Client: My target is the UPF0250 protein HKO88_09215 from a Xanthomonadales bacterium: MASVNPPKNTQNEQETLFEFPCKFPVKAMGRDEKSLEALVTGIVLRHAELWMDEPVTTIPSSSGTYLSVTVTIEATSKPQLDRIYQDLTDCEQVLIAL

The starting binder is a nanobody: EVQLQASGGGLVQAGGSLRLSCAASRSLSSIIRMGWYRQAPGKQRELVASILVFGGTSYPDSVKGRFAISRDNAENTVYLQMNSLKPEDTAVYYCNTEDGGTKDFWGQGTQVTVSS

Predicted complex (target, then binder):
């Protein structure tokens, strides 16, 4: 069996009119912990720059039990976004990345 | 500004399936994120599925493996396939968009009722 390369998000995927670079609000939801905003921010900014120095925001989630952290970035490619979302998904404190 | 029209709800027995639709007034290729939320009586609205303009999808554990979000750019429509439905899934389902601004745009809800 030939080695399988993981599919990249650019491979035969749905069409989009979005062009990079673009403004992209990365969101992560997690439990109401003191470190959540810093943890999410650190993960995201490992791979990206803030869009025009927009502040990171944290608000209560619609369920009221969690926090929603938004880090608005200059997204430069689909693989960059994939790496960000993978790292967020791997983080125990992040329940949902969206 | 985006107008959204959600449809496809109804009454279904536990273990059954439904497919919800959310038609958008603007090309899906220009919308960063679309999602489905639900709200049961006396509860706060909660996310059940999200799809990014570049194809990535996200689900909370409560529906993962049972629900699938997808999009059809030709029809400007996002779908929620709901399988293995449980009475706990009974709620009004809403679709929304986020287009990079500070406000979400929401459709009217569609009722899903799962009988035991």
């Amino acid at each position: 069996m030939a080695s399988v390369n993981p599919p990249k998000n650019t491979q035969n995927e749905q069409e989009t009119l979005f062009e990079f670079p673009c403004k992209f609000p990365v969101k992560a939801m997690g439990r109401d912990e003191k470190s959540l905003e810093a943890l999410v921010t650190g993960i995201v900014l490992r791979h990206a720059e803030l869009w025009m120095d927009e502040p990171v925001t944290t608000i209560p989630s619609s369920s009221g039990t969690y926090l929603s952290v938004t880090v608005t970035i200059e997204a430069t490619s689909k693989p960059q976004l994939d790496r960000i979302y993978q790292d967020l998904t791997d983080c125990e404190q992040v329940l949902i990345a969206l | 500004e985006v107008q959204l029209q959600a449809s496809g709800g109804g009454l279904v027995q536990a273990g059954g399936s439904l497919r919800l639709s959310c038609a958008a007034s603007r090309s899906l290729s220009s919308i960063i994120r679309m999602g489905w939320y639900r709200q049961a009586p006396g509860k706060q609205r909660e996310l059940v599925a999200s799809i990014l303009v570049f194809g990535g999808t996200s689900y909370p554990d409560s529906v993962k493996g049972r629900f699938a979000i997808s999009r059809d750019n030709a029809e400007n429509t996002v779908y929620l396939q709901m399988n293995s439905l449980k009475p706990e899934d009974t709620a009004v389902y809403y679709c929304n968009t986020e287009d990079g601004g500070t406000k979400d745009f929401w459709g009217q809800g569609t009722q899903v009722t799962v009988s035991s």

Where does it sit?

Consultant: Across the target's strands around Phe24, Lys27 and Leu98, the helix bearing Leu81 and Tyr85, and loops including Glu15 to Phe18. Numbering is sequential along each chain, with no antibody scheme. Every structure and outcome here is computed, and nothing is measured.

Client: The binder's CDR2 residue Leu52 rests against the target's Phe24 and Tyr85. Is binding improved by tyrosine in place of Leu52?

Consultant: It appears not; predicted binding worsens sharply. No reliable pose emerges, perhaps because the larger, hydroxyl-bearing ring cannot fit against those aromatics.

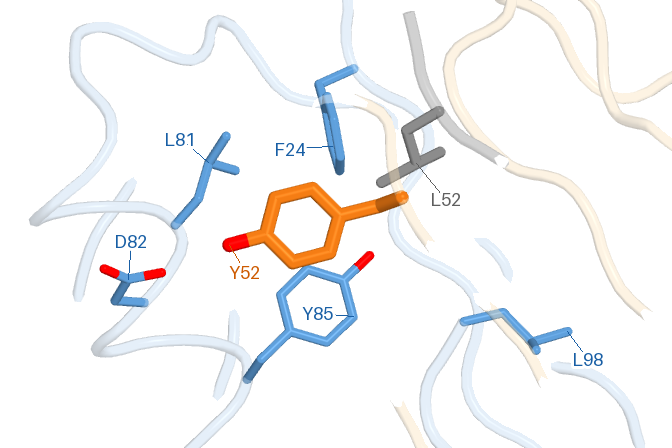
Tyrosine in place of Leu52 near Phe24 and Tyr85, with the old side chain gray, the new orange and target residues blue. Only one of the repeated predictions is pictured each time, with dashes for its possible hydrogen bonds; some don't hold up in repeat predictions, and the text doesn't count them.

Client: In CDR1, Ser29 touches and hydrogen-bonds to the target's Thr16 and Leu17. Is leucine in place of Ser29 favourable or unfavourable?

Consultant: Favourable, by prediction, so it becomes the running best. Leucine keeps those backbone bonds and also reaches the target's Glu15, probably burying more surface.

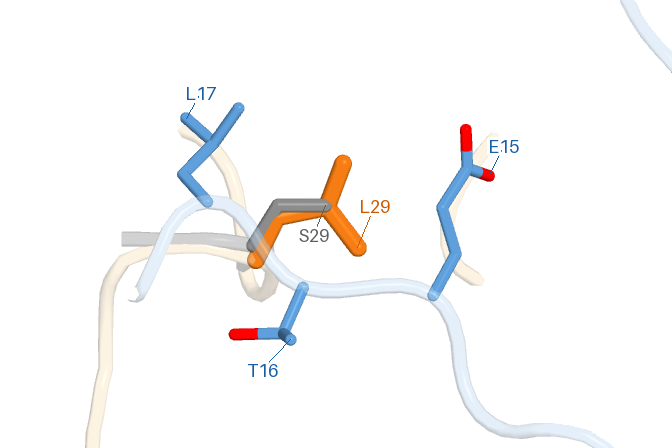
Leucine in place of Ser29, beside Glu15, Thr16 and Leu17.

Client: CDR2's Phe54 lies against the target's Phe24 and Leu81. Does valine in place of Phe54 damage the interface?

Consultant: Yes, predicted binding suffers badly. The binder finds no dependable position; valine is probably too short to fill this hydrophobic patch.

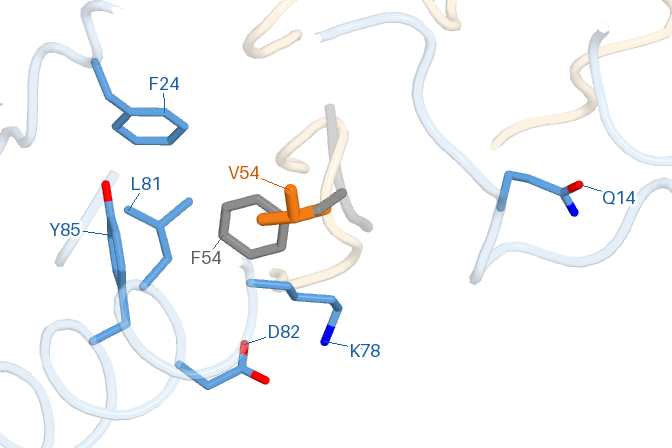
Valine in place of Phe54, near Phe24 and Leu81.

Client: Ser58, also in CDR2, hydrogen-bonds to the backbone of the target's Ala97. Does tryptophan in place of Ser58 bind better or worse than the running best?

Consultant: Much worse, as modelled. Tryptophan touches the target's Ile96, but that bond and several other contacts vanish. The strand likely needs a small polar partner.

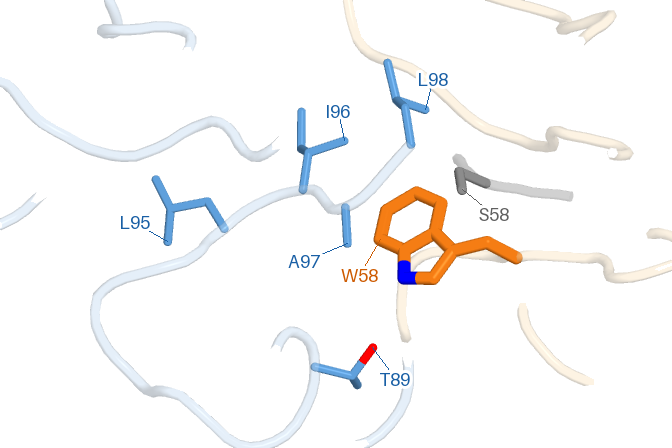
Tryptophan in place of Ser58, near Ile96 and Ala97.

Client: CDR1's Ile32 nestles against the target's Phe18, Phe24 and Pro25. Does glutamine in place of Ile32 improve things?

Consultant: It appears not; computed binding weakens. Glutamine keeps Phe18 and bonds to the backbone of the target's Lys23, which apparently cannot repay losing Phe24 and Pro25.

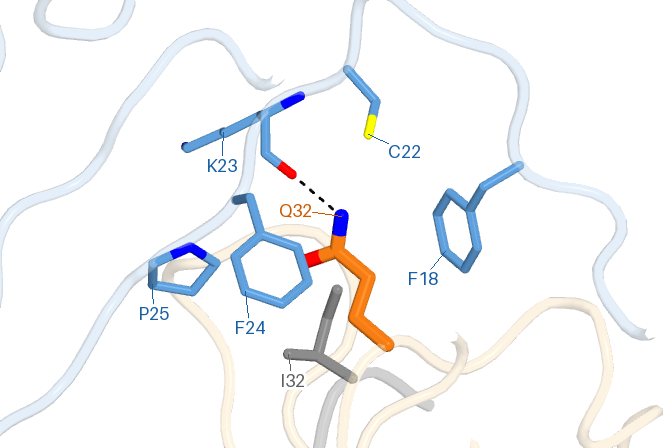
Glutamine in place of Ile32, near Phe18, Lys23, Phe24 and Pro25.

Client: Against those same three rings, is aspartate in place of Ile32 favourable or unfavourable?

Consultant: Strongly unfavourable in the prediction, with no trustworthy pose. Burying a charge among nonpolar rings probably costs even more than burying glutamine's amide.

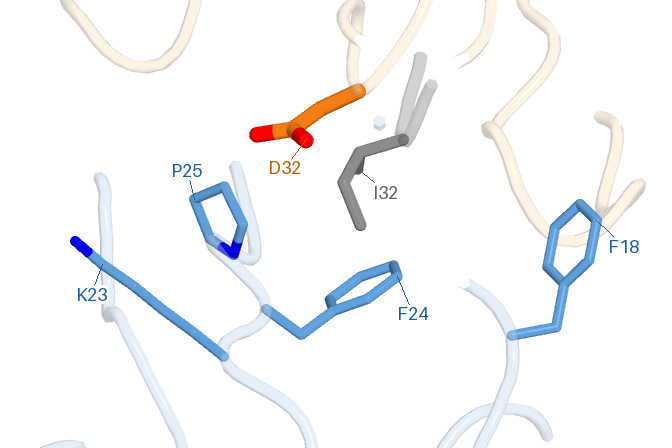
Aspartate in place of Ile32, near Phe18, Phe24 and Pro25.

Client: CDR2's Ser50 touches the target's Leu98. Does asparagine in place of Ser50, with leucine in place of Phe54 by the target's Phe24 and Leu81, damage the interface?

Consultant: Yes, binding is expected to suffer greatly. Asparagine keeps Leu98, while leucine trades Phe24 and Leu81 for the target's Phe18 and Lys78. Losing the ring may matter, but either swap could be responsible.

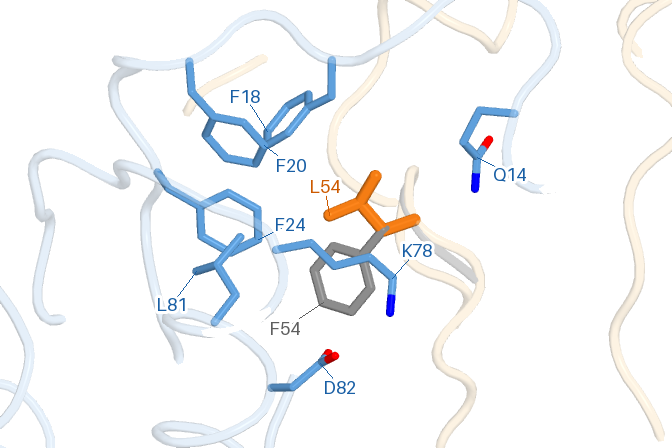
Leucine in place of Phe54, near Phe18, Phe24, Lys78 and Leu81.

Client: CDR3's Glu98 forms a salt bridge with the target's Lys27. Is binding better or worse with threonine in place of Glu98?

Consultant: Neither; predicted binding is about equal, and the running best stands. Threonine only grazes the target's Pro25, while the binder's Thr102 gains contact with Lys23 and Pro25. That may compensate, or the bridge may contribute little.

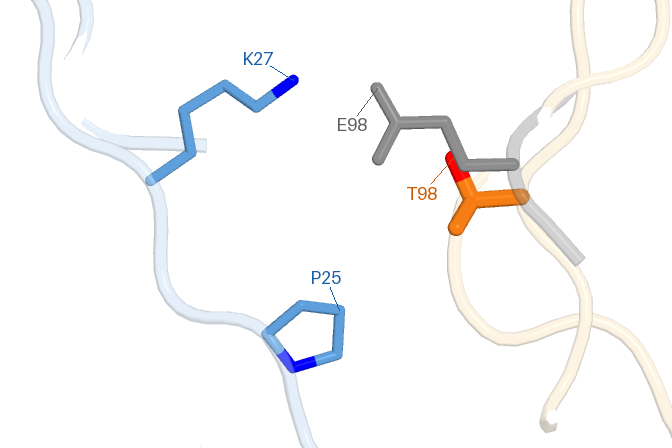
Threonine in place of Glu98, near Pro25 and Lys27.

Client: Thr102 normally just brushes the target's Lys23. Is the binder improved by glutamate in place of Thr102, plus arginine in place of the bridging Glu98?

Consultant: It appears not; predicted binding falls steeply, without a credible pose. Arginine may repel the target's Lys27, though the two swaps cannot be separated.

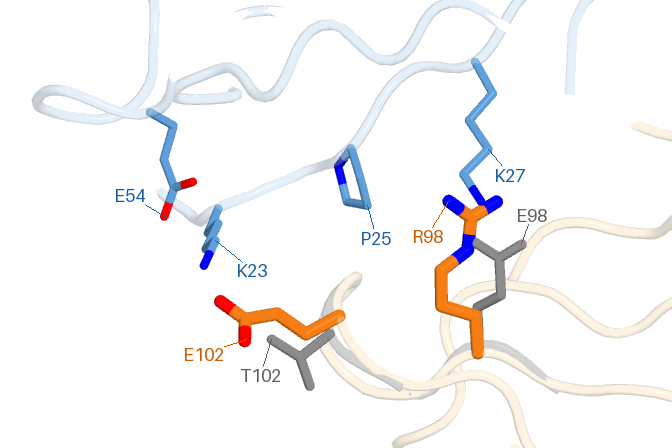
Arginine in place of Glu98 and glutamate in place of Thr102, overlaid on the earlier pose near Lys23 and Lys27.

Client: Leu29 lies along the target's Glu15 to Leu17, and Phe54 meets Phe24 and Leu81. How do you rate valine in place of Leu29 with leucine in place of Phe54?

Consultant: Very unfavourable, as computed. No convincing pose remains. Both side chains shrink, so both patches may lose packing; every design lacking Phe54 has fared badly.

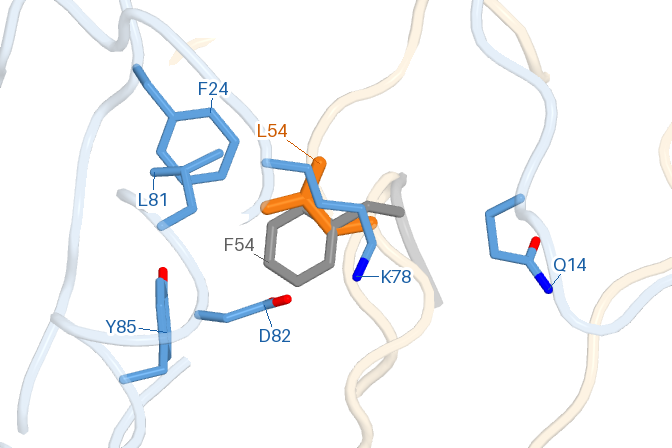
Leucine in place of Phe54, overlaid on the earlier pose near Phe24 and Leu81.

Client: Beside Leu29, Ser30 skims the target's Leu17 and Phe18. Do isoleucine in place of Leu29 and leucine in place of Ser30 harm the interface?

Consultant: Yes, modelled binding suffers. Ile29 loses its packing on the target's Glu15 and Thr16 and its backbone bond to Leu17, while Leu30 hardly reaches Phe18. Branching near the backbone may suit position 29 poorly, though neither swap is isolated.

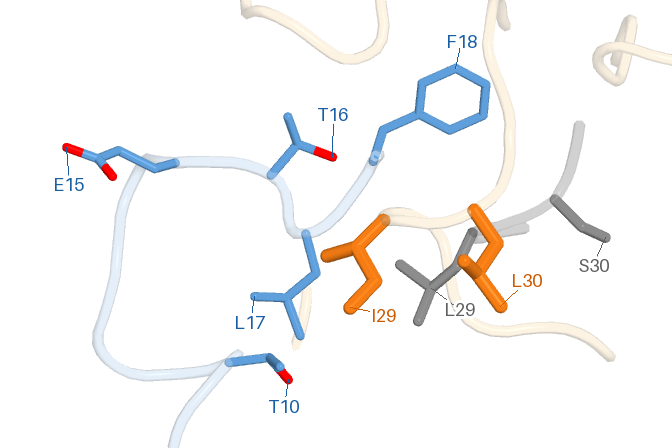
Isoleucine in place of Leu29 and leucine in place of Ser30, along Glu15 to Phe18.

Client: CDR1's Ile31 scarcely contacts the target's Phe18. Is glycine in place of Ile31 better or worse than the running best?

Consultant: Far worse, by prediction, with no settled pose. So faint a contact cannot explain that; glycine may loosen the loop.

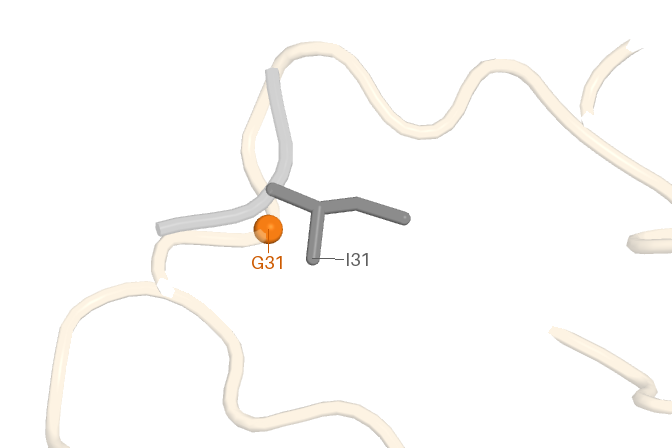
Glycine in place of Ile31, with no target residue close enough to draw.

Client: At that same spot near Phe18, does phenylalanine in place of Ile31 improve the binder?

Consultant: It appears so; predicted binding improves, and this design becomes the running best, keeping Leu29. Contacts don't explain it, since the ring still only grazes Phe18 and two hydrogen bonds elsewhere disappear. Bulk here may support CDR1's shape.

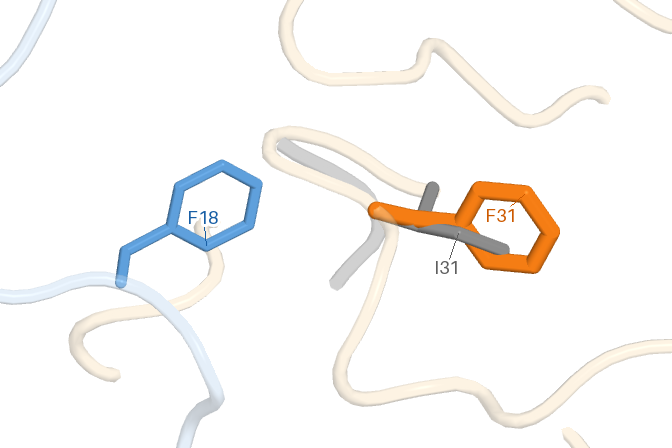
Phenylalanine in place of Ile31, near Phe18.

Client: Ser50 sits against the target's Leu98. Is phenylalanine in place of Ser50 favourable or unfavourable?

Consultant: Highly unfavourable, as modelled. The ring adds the target's Ala97, but the binder's Leu47 and Pro60 lose Leu98 and Ile96 respectively. It probably wedges the surfaces apart.

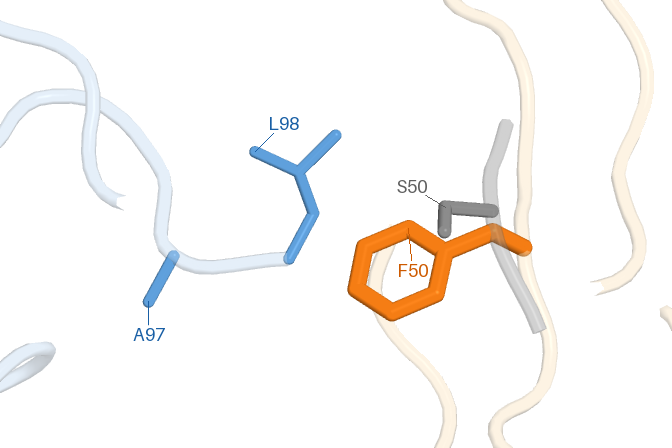
Phenylalanine in place of Ser50, beside Ala97 and Leu98.

Client: CDR3's Gly100 lightly brushes the target's Phe18 and Lys23. Does leucine in place of Gly100 damage the interface?

Consultant: Yes, binding is predicted to decline. Leucine settles against Phe18 but leaves Lys23, and may be too bulky for this loop position.

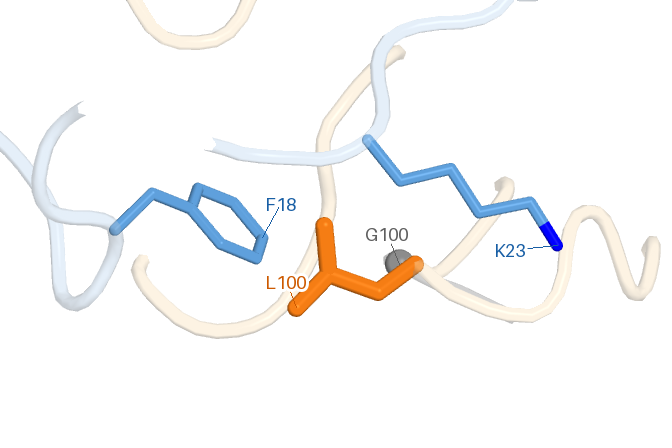
Leucine in place of Gly100, near Phe18 and Lys23.

Client: Neither CDR2's Gly56 nor CDR3's Gly101 steadily touches the target. Is binding better or worse with tryptophan in place of Gly56 and aspartate in place of Gly101?

Consultant: Better, by prediction, and both join the running best. Trp56 covers the target's Tyr85 and Gln86, and Asp101 forms a salt bridge with its Lys23. The pose shifts, so Leu29 gives up its packing and bonds backbone to backbone with the target's Phe18. Added burial and charge pairing could each help; neither earns sole credit.

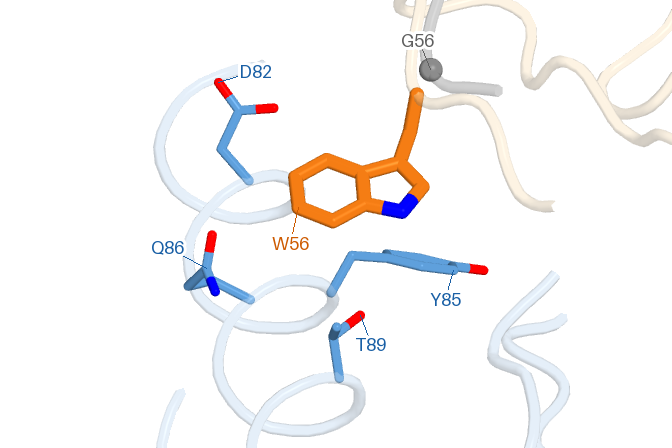
Tryptophan in place of Gly56, near Tyr85 and Gln86.

Client: Gly100 now skims the target's Lys23 and Pro25. Is the binder improved by alanine in place of Gly100?

Consultant: It appears so; computed binding strengthens, making this the running best. Alanine rests on Lys23, and the binder's Leu47 and Ser58 gain the target's Leu98 and Ile96. A methyl probably fits where leucine, in the earlier pose, did not.

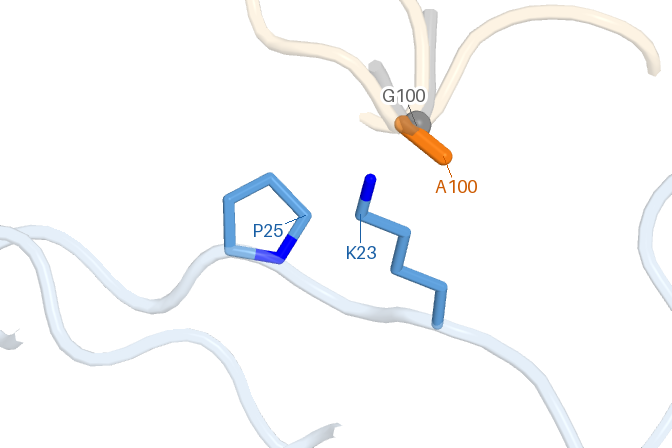
Alanine in place of Gly100, near Lys23 and Pro25.

Client: Which design is best overall?

Consultant: That one, carrying Leu29, Phe31, Trp56, Ala100 and Asp101. Its modelled interface is confident, and it is predicted to bind far better than the start: EVQLQASGGGLVQAGGSLRLSCAASRSLLSFIRMGWYRQAPGKQRELVASILVFGWTSYPDSVKGRFAISRDNAENTVYLQMNSLKPEDTAVYYCNTEDADTKDFWGQGTQVTVSS

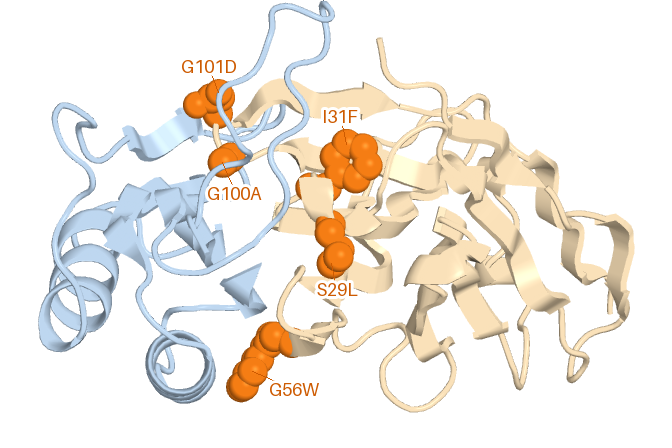
The final complex, with the target pale blue, the binder pale orange and changed side chains as orange spheres.

Client: What does this target want from a binder?

Consultant: The predictions favour a hydrophobic core, with the binder's Ile32, Leu52 and aromatic Phe54 covering the target's Phe18, Phe24, Pro25, Leu81 and Tyr85. They favour small serines at binder positions 50 and 58 against the target's Ala97 and Leu98, leucine at 29, bulk at 31 and alanine at 100. Trp56 on the target's helix and Asp101 facing its Lys23 are favoured as a pair, while the bridge to Lys27 looks dispensable.

They argue against polar residues at 32, shrinking 54, glycine at 31, large side chains at 50, 58 or 100, tyrosine at 52 and, less certainly, a positive charge facing the target's Lys27.